The target is a bacterial addiction module toxin of the HicA family.

Target sequence: MKYKEVIKKLKQMGCEEIPRKGGGSHRKWYNPSNKVVVSIPDWGNKDLKLGTLRKIIRQLDLDWEEFKNL

Starting nanobody, numbered sequentially along the chain as the target is: QVQLQESGGGLVQAGGSLRLSCAASGQIDDSYSMGWFRQAPGKEREFVALIILFDGDTYYADSVQGRFTISRDNAETTVYLQMNSLKPEDTAVYYCAAAEFVISIRSSKYDYWGQGTQVTVSS

Predicted structure:
């Protein structure tokens, strides 16, 4: 799953991107329901590893099955 | 796997300074946040400071803002806590912690912990 698809699902689940303070390949994403912030690697057309993605979703306190099925 | 080792703790007089180090080894990269927590006897572990390894952004607990500085070595995965204007209430065991992808002041979000280093500030 690539960064663009990940963030599309996160937006559908109510998460928001926090504007970057600097350059680089990581983006900050925010879950307003619990105020958790995560840093997500934007590797463009390169897939994020499944373990990385599961950890990010867990850190956001989001449901994995809901995320996966969107 | 990440392993963390703190050093630099000790006894210091009030108003003094101390620098803690946390050496990280294993599979740690710029996707991590690293931070310091502390625990005094009979109290809950509390957040002190964190640094986001990717962009160098830092956060501090209100109780240490302006007195403590978290930083990192650009060449190595070592994080420092410079503690200035120390007070007796800063006496605690200081723990280094690391978490992948999350940016949080909550200790429950951190997967990796050092063994702790004692800081004692005498009046």
């Amino acid at each position: 799953m690539k960064y663009k698809e990940v963030i599309k699902k996160l937006k559908q689940m109510g998460c928001e991107e926090i504007p970057r303070k600097g350059g680089g390949s990581h983006r900050k994403w925010y879950n307003p329901s619990n105020k958790v912030v995560v840093s997500i690697p934007d590797w463009g057309n390169k897939d994020l590893k499944l373990g990385t993605l599961r950890k990010i979703i867990r850190q956001l306190d989001l449901d994995w099955e809901e995320f996966k099925n969107l | 796997q990440v392993q963390l080792q703190e050093s630099g703790g000790g006894l210091v007089q009030a108003g003094g300074s101390l620098r803690l180090s946390c050496a990280a080894s294993g599979q740690i990269d710029d996707s991590y946040s690293m931070g310091w927590f502390r625990q005094a006897p009979g109290k809950e572990r509390e957040f002190v400071a964190l640094i986001i390894l990717f962009d160098g952004d830092t956060y501090y607990a209100d109780s240490v803002q302006g007195r403590f500085t978290i930083s990192r070595d650009n060449a190595e995965t070592t994080v420092y806590l410079q503690m200035n204007s120390l007070k007796p209430e800063d006496t605690a065991v200081y723990y280094c912690a690391a978490a992948e992808f999350v940016i949080s002041i909550r200790s429950s979000k951190y997967d990796y912990w050092g063994q702790g280093t004692q800081v004692t500030v005498s009046s």

All structures and binding effects here are computed, and none comes from a laboratory measurement.

Step 1 is E100→G/R106→Q. In this variant, predicted recognition of the target is poorer. In the starting design, the first incumbent, CDR3 residue E100 forms a salt bridge with target K55, while R106 hydrogen-bonds to the backbone of target N34. The variant has no reliable pose, so its contacts are unknown and neither substitution can be singled out.

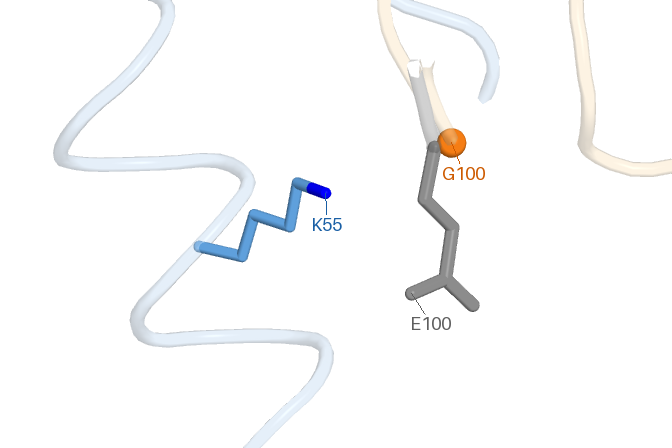
E100→G beside target K55, with the old side chain gray, the new one orange and target residues blue. Dashes in these pictures mark polar contacts in a single prediction; the description keeps to bonds found in a majority of the models.

Step 2 is F101→N/I103→K. Once these are made, the modelled interaction is severely undermined. In CDR3, F101 rests against target P41, T52, K55 and I56, and I103 against target K28 and V37. Their backbones also pair with the target strand at S39 and V37, respectively. Putting polar groups on these greasy surfaces probably explains why the variant cannot be placed with confidence.

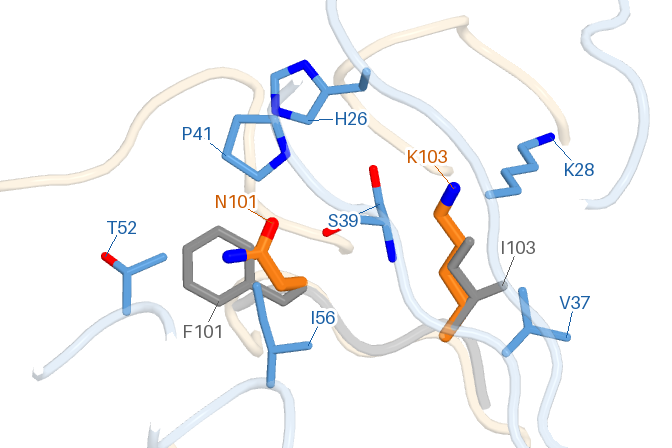
F101→N/I103→K laid onto the earlier pose, near target K28, V37, S39, P41, T52 and I56.

With step 3, I103→V, predicted binding suffers, and the pose is uncertain. Valine keeps the hydrophobic, branched character but is one carbon shorter. The fit against target K28 and V37 seems to need isoleucine's full reach.

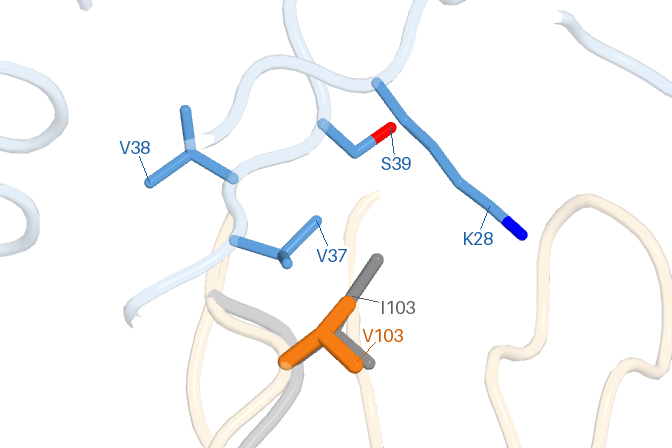
I103→V with target K28, V37, V38 and S39.

In step 4, binding under D30→V/D111→Y is predicted to be preserved. CDR1 position 30 goes from no stable contact to grazing target H26. In CDR3, D111 only skims target R58 and Q59, whereas tyrosine lies against Q59, and binder K109 makes a backbone hydrogen bond to that glutamine. These contacts bring no net gain, so the incumbent stays.

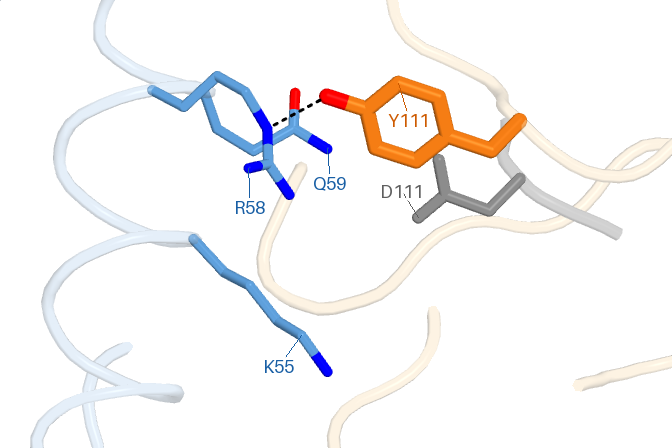
D111→Y with target K55, R58 and Q59.

Step 5 is S31→D, and the variant is expected to recognize the target better. Both serine and aspartate at this CDR1 position hydrogen-bond to target H26, so the contacts alone don't explain the gain. A carboxylate may simply be a better partner for the histidine. This design becomes the incumbent.

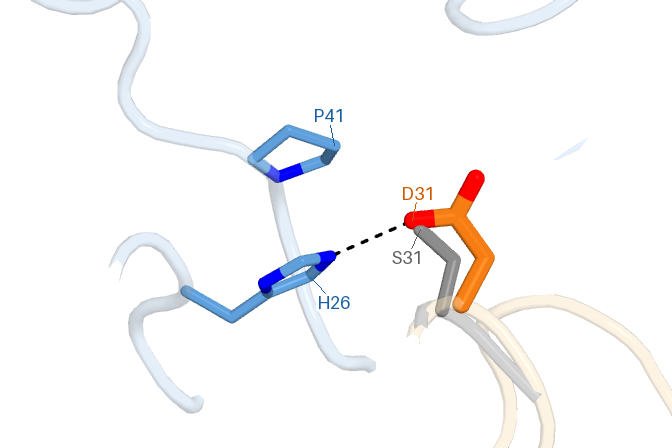
S31→D with target H26 and P41.

Once V102→F is made in step 6, the predicted interaction is badly weakened, and no dependable pose emerges. V102 sits against target Q59, between the two CDR3 residues that pair with the target strand. A phenyl ring may be too bulky to let that stretch settle.

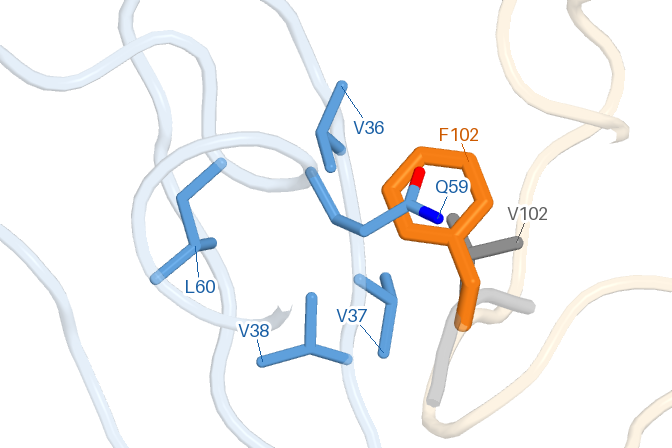
V102→F with target V36, V37, V38, Q59 and L60.

For step 7, D31→S/I52→V, computed binding is essentially unaffected. Serine keeps the hydrogen bond to target H26, and CDR2 position 52 loses its faint contact with target K28. Given step 5, reverting to serine should cost something, so either valine compensates or aspartate's advantage is modest. The incumbent keeps D31 and I52.

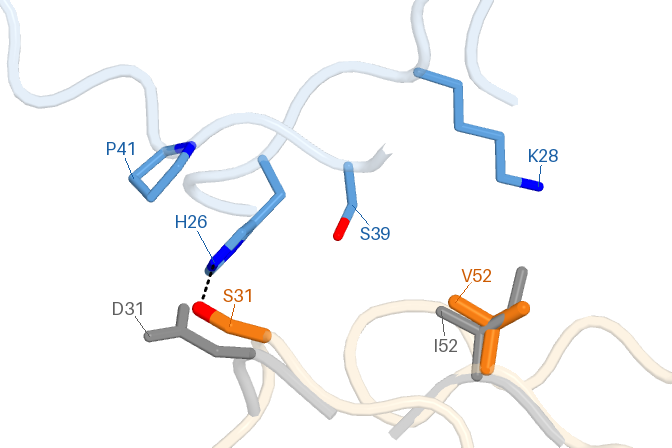
D31→S/I52→V with target H26, K28, S39 and P41.

In step 8, modelled binding under F101→P is heavily impaired, with no trustworthy pose. Proline removes the ring that covers target P41, T52, K55 and I56. It also lacks a backbone NH and restricts the chain, which could disrupt pairing with target S39.

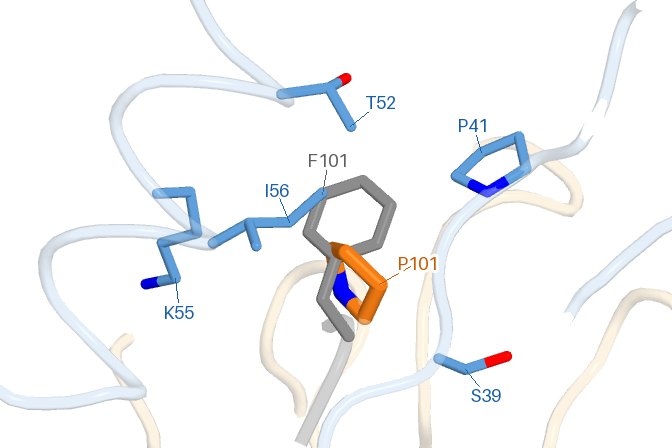
F101→P with target S39, P41, T52, K55 and I56.

Step 9 is D31→W, and predicted recognition is intact. The hydrogen bond to target H26 gives way to an indole spread across target H26, S39, I40, P41 and W43. The broader packing apparently just offsets the lost polar contact, and D31 stays.

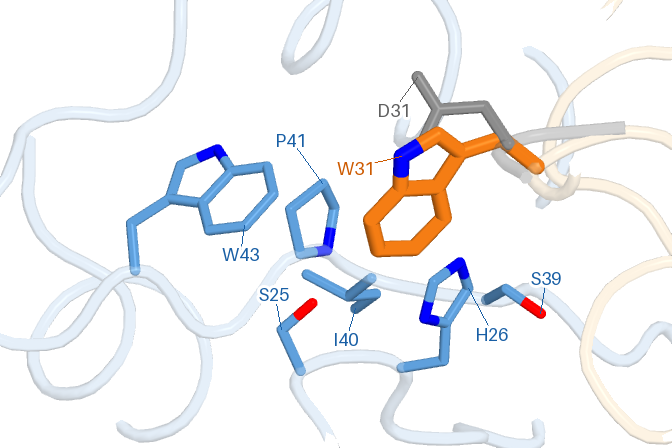
D31→W with target S25, H26, S39, I40, P41 and W43.

Once D31→G is made in step 10, the modelled interaction is undermined. Glycine only brushes target H26 and S39. Salt bridges appear elsewhere, from binder D57 to target K21 and from binder D111 to target K55, but don't rescue it. Position 31 seems to need a side chain that engages H26, whether by hydrogen bonding or by packing.

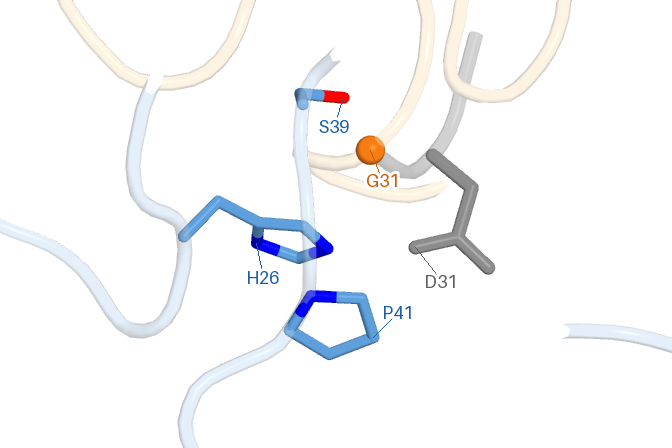
D31→G with target H26, S39 and P41.

With step 11, D55→Y/D111→Y, predicted binding suffers greatly, and the pose is unreliable. Both substitutions remove incumbent salt bridges, from CDR2 residue D55 to target K28 and from D111 to target R58. Step 4 tolerated Y111, which puts suspicion on position 55.

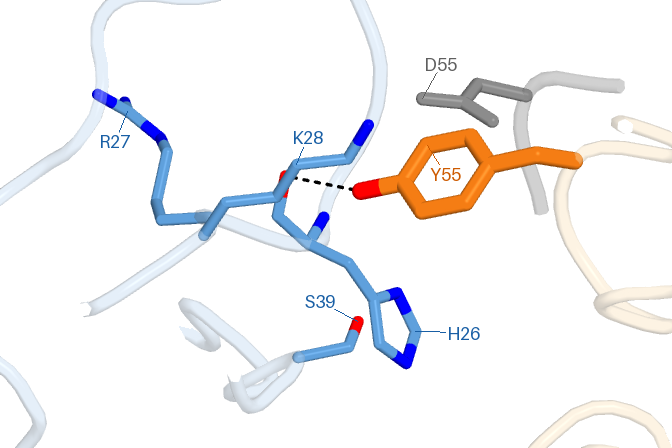
D55→Y with target H26, R27, K28 and S39.

In step 12, binding under F101→L is expected to be sharply impaired, and the model finds no convincing placement. Leucine is hydrophobic and could still pair its backbone with target S39. Greasiness alone therefore looks insufficient: the patch formed by target P41, T52, K55 and I56 probably needs phenylalanine's broad, flat ring.

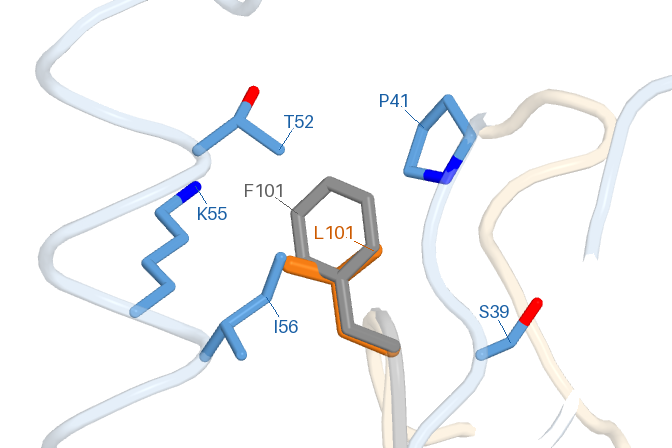
F101→L with target S39, P41, T52, K55 and I56.

Step 13 is D111→Y alone, and computed recognition holds steady, so the incumbent stays. Tyrosine trades the salt bridge to target R58 for packing and a hydrogen bond with target Q59, while binder K109 gains a backbone hydrogen bond to Q59. Since this trade is neutral, the loss in step 11 likely comes from D55→Y, which puts a bulky, uncharged ring where target K28 had an acidic partner.

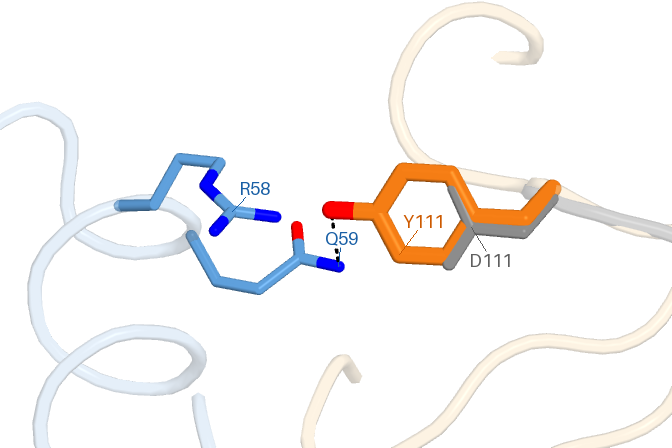
D111→Y with target R58 and Q59.

Once D57→Q/E100→Q is made in step 14, the predicted interaction is strengthened, giving a new incumbent. In CDR2, position 57 exchanges its salt bridge with target K28 for a hydrogen bond. Position 100 does the same with target K55 and also packs along that lysine. Neutral amides may cost less to strip of water than carboxylates, and binder D55 remains available to balance K28. Neither substitution can take the credit alone.

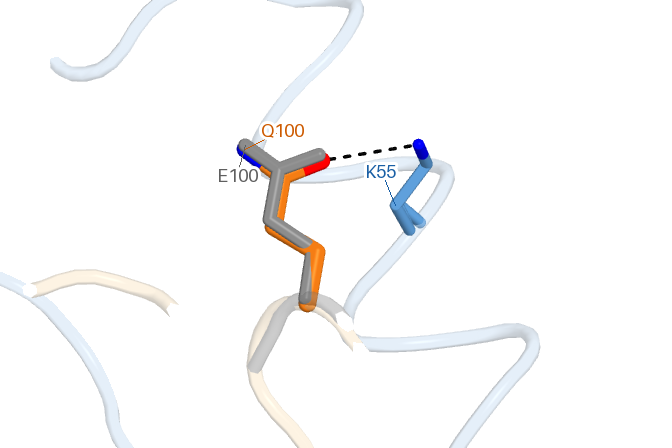
E100→Q with target K55.

For step 15, I103→L/D111→T, modelled binding drops steeply and the pose becomes doubtful. D111 now only skims target R58 and Q59, whereas I103 holds target K28 and V37. Leucine is the likelier cause, though it isn't tested alone. It matches isoleucine in size but branches farther from the backbone, which may suit this strand pairing less well.

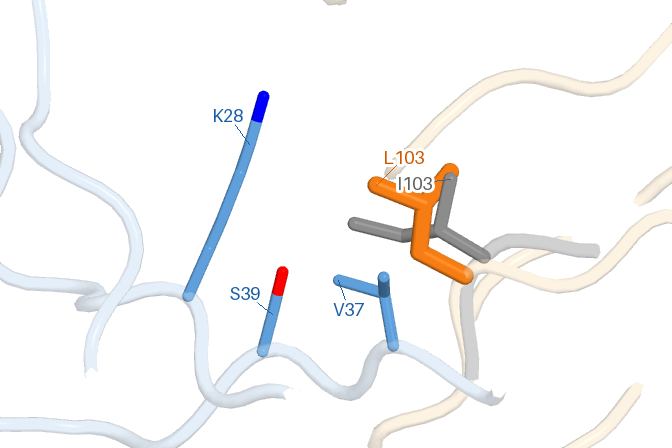
I103→L with target K28, V37 and S39.

In step 16, binding under S33→T is predicted to be improved, and the substitution is carried forward. Neither residue at this CDR1 position makes a stable target contact, so the interface offers no explanation. The added methyl might steady the nanobody's own loops.

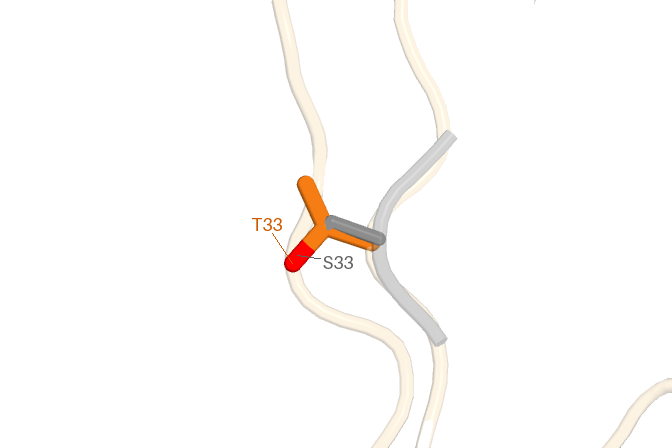
S33→T, with no target residue close enough to be drawn.

Step 17 is D30→L/K109→Y, and predicted recognition is better, so both join the incumbent. L30 grazes target S25 as well as the H26 that aspartate already skimmed. In CDR3, K109 packs against target V36 and hydrogen-bonds to the backbone of target Q59, while tyrosine meets both only lightly. The gains lie elsewhere: binder F101 and V102 add backbone hydrogen bonds to target S39 and Q59, respectively, and binder D111 forms a salt bridge with target K55. CDR3 may be seating better, though the two substitutions can't be separated.

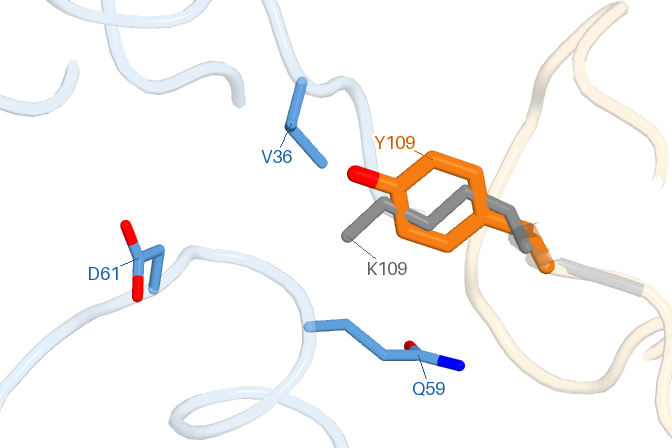
K109→Y with target V36, Q59 and D61.

Once F101→G/I103→S is made in step 18, the computed interaction is drastically weakened, leaving no credible pose. Both residues could in principle still pair with the backbones of target S39 and V37, but the large hydrophobic side chains are gone. That pairing probably depends on the packing around it.

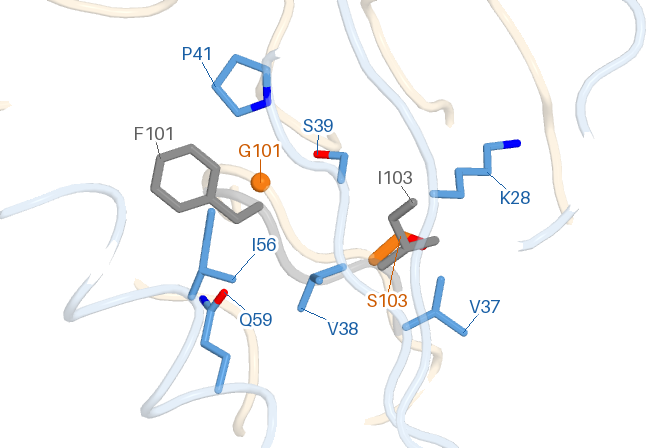
F101→G/I103→S laid onto the earlier pose, near target K28, V37, S39, P41, I56 and Q59.

With step 19, I52→T/I103→K, predicted binding suffers badly, and the pose is unresolved. Binder I52 has only a marginal contact with target K28, while I103 packs against it and target V37. Lysine at 103 would bring a positive charge beside K28, making it the more plausible cause, although threonine may contribute.

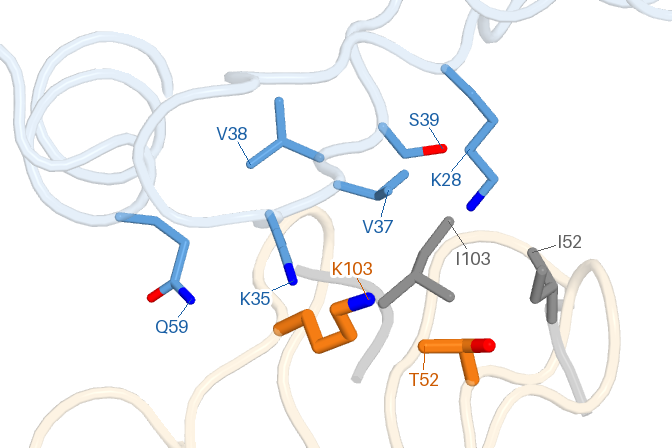
I52→T/I103→K with target K28, K35, V37, V38, S39 and Q59.

The best design is the incumbent from step 17, carrying D30→L/S31→D/S33→T/D57→Q/E100→Q/K109→Y. It is predicted to bind far better than the starting nanobody, and its interface is modelled with confidence.

Final sequence: QVQLQESGGGLVQAGGSLRLSCAASGQIDLDYTMGWFRQAPGKEREFVALIILFDGQTYYADSVQGRFTISRDNAETTVYLQMNSLKPEDTAVYYCAAAQFVISIRSSYYDYWGQGTQVTVSS

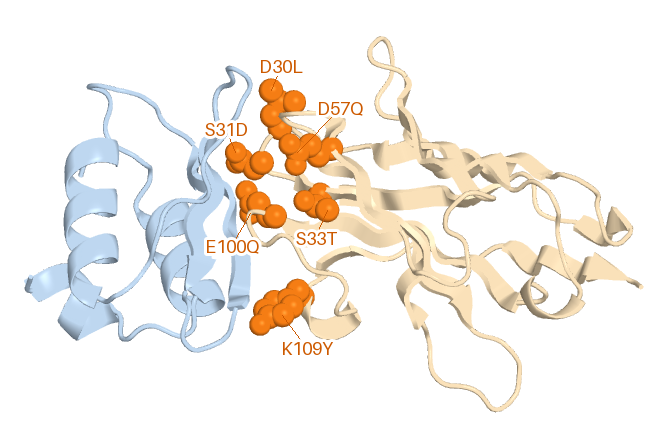
The final complex, with the target pale blue, the binder pale orange and side chains that differ from the start as orange spheres.

The predictions favor a CDR3 that pairs its backbone with target V37 and S39 and has closely fitted hydrophobic side chains. That means phenylalanine at 101 for target P41, T52, K55 and I56, a compact valine at 102 against target Q59, and isoleucine at 103 against target K28 and V37. Every variant that alters these positions is predicted to bind worse, including the conservative F101→L and I103→V.

Around that core, the models favor D55 paired with target K28, and neutral glutamines at 57 and 100, tested together, hydrogen-bonding to target K28 and K55. Position 31 needs a side chain that engages target H26, with aspartate and tryptophan doing about equally well. Binder F54 also lies against H26, but is never varied. T33 and the L30/Y109 pair are favored despite little or no direct contact, and position 111 accepts aspartate or tyrosine. On these predictions, avoid shrinking the side chains at 101 and 103 or making them polar, adding bulk at 102, removing the side chain at 31, and probably replacing the acid at 55 with an aromatic ring.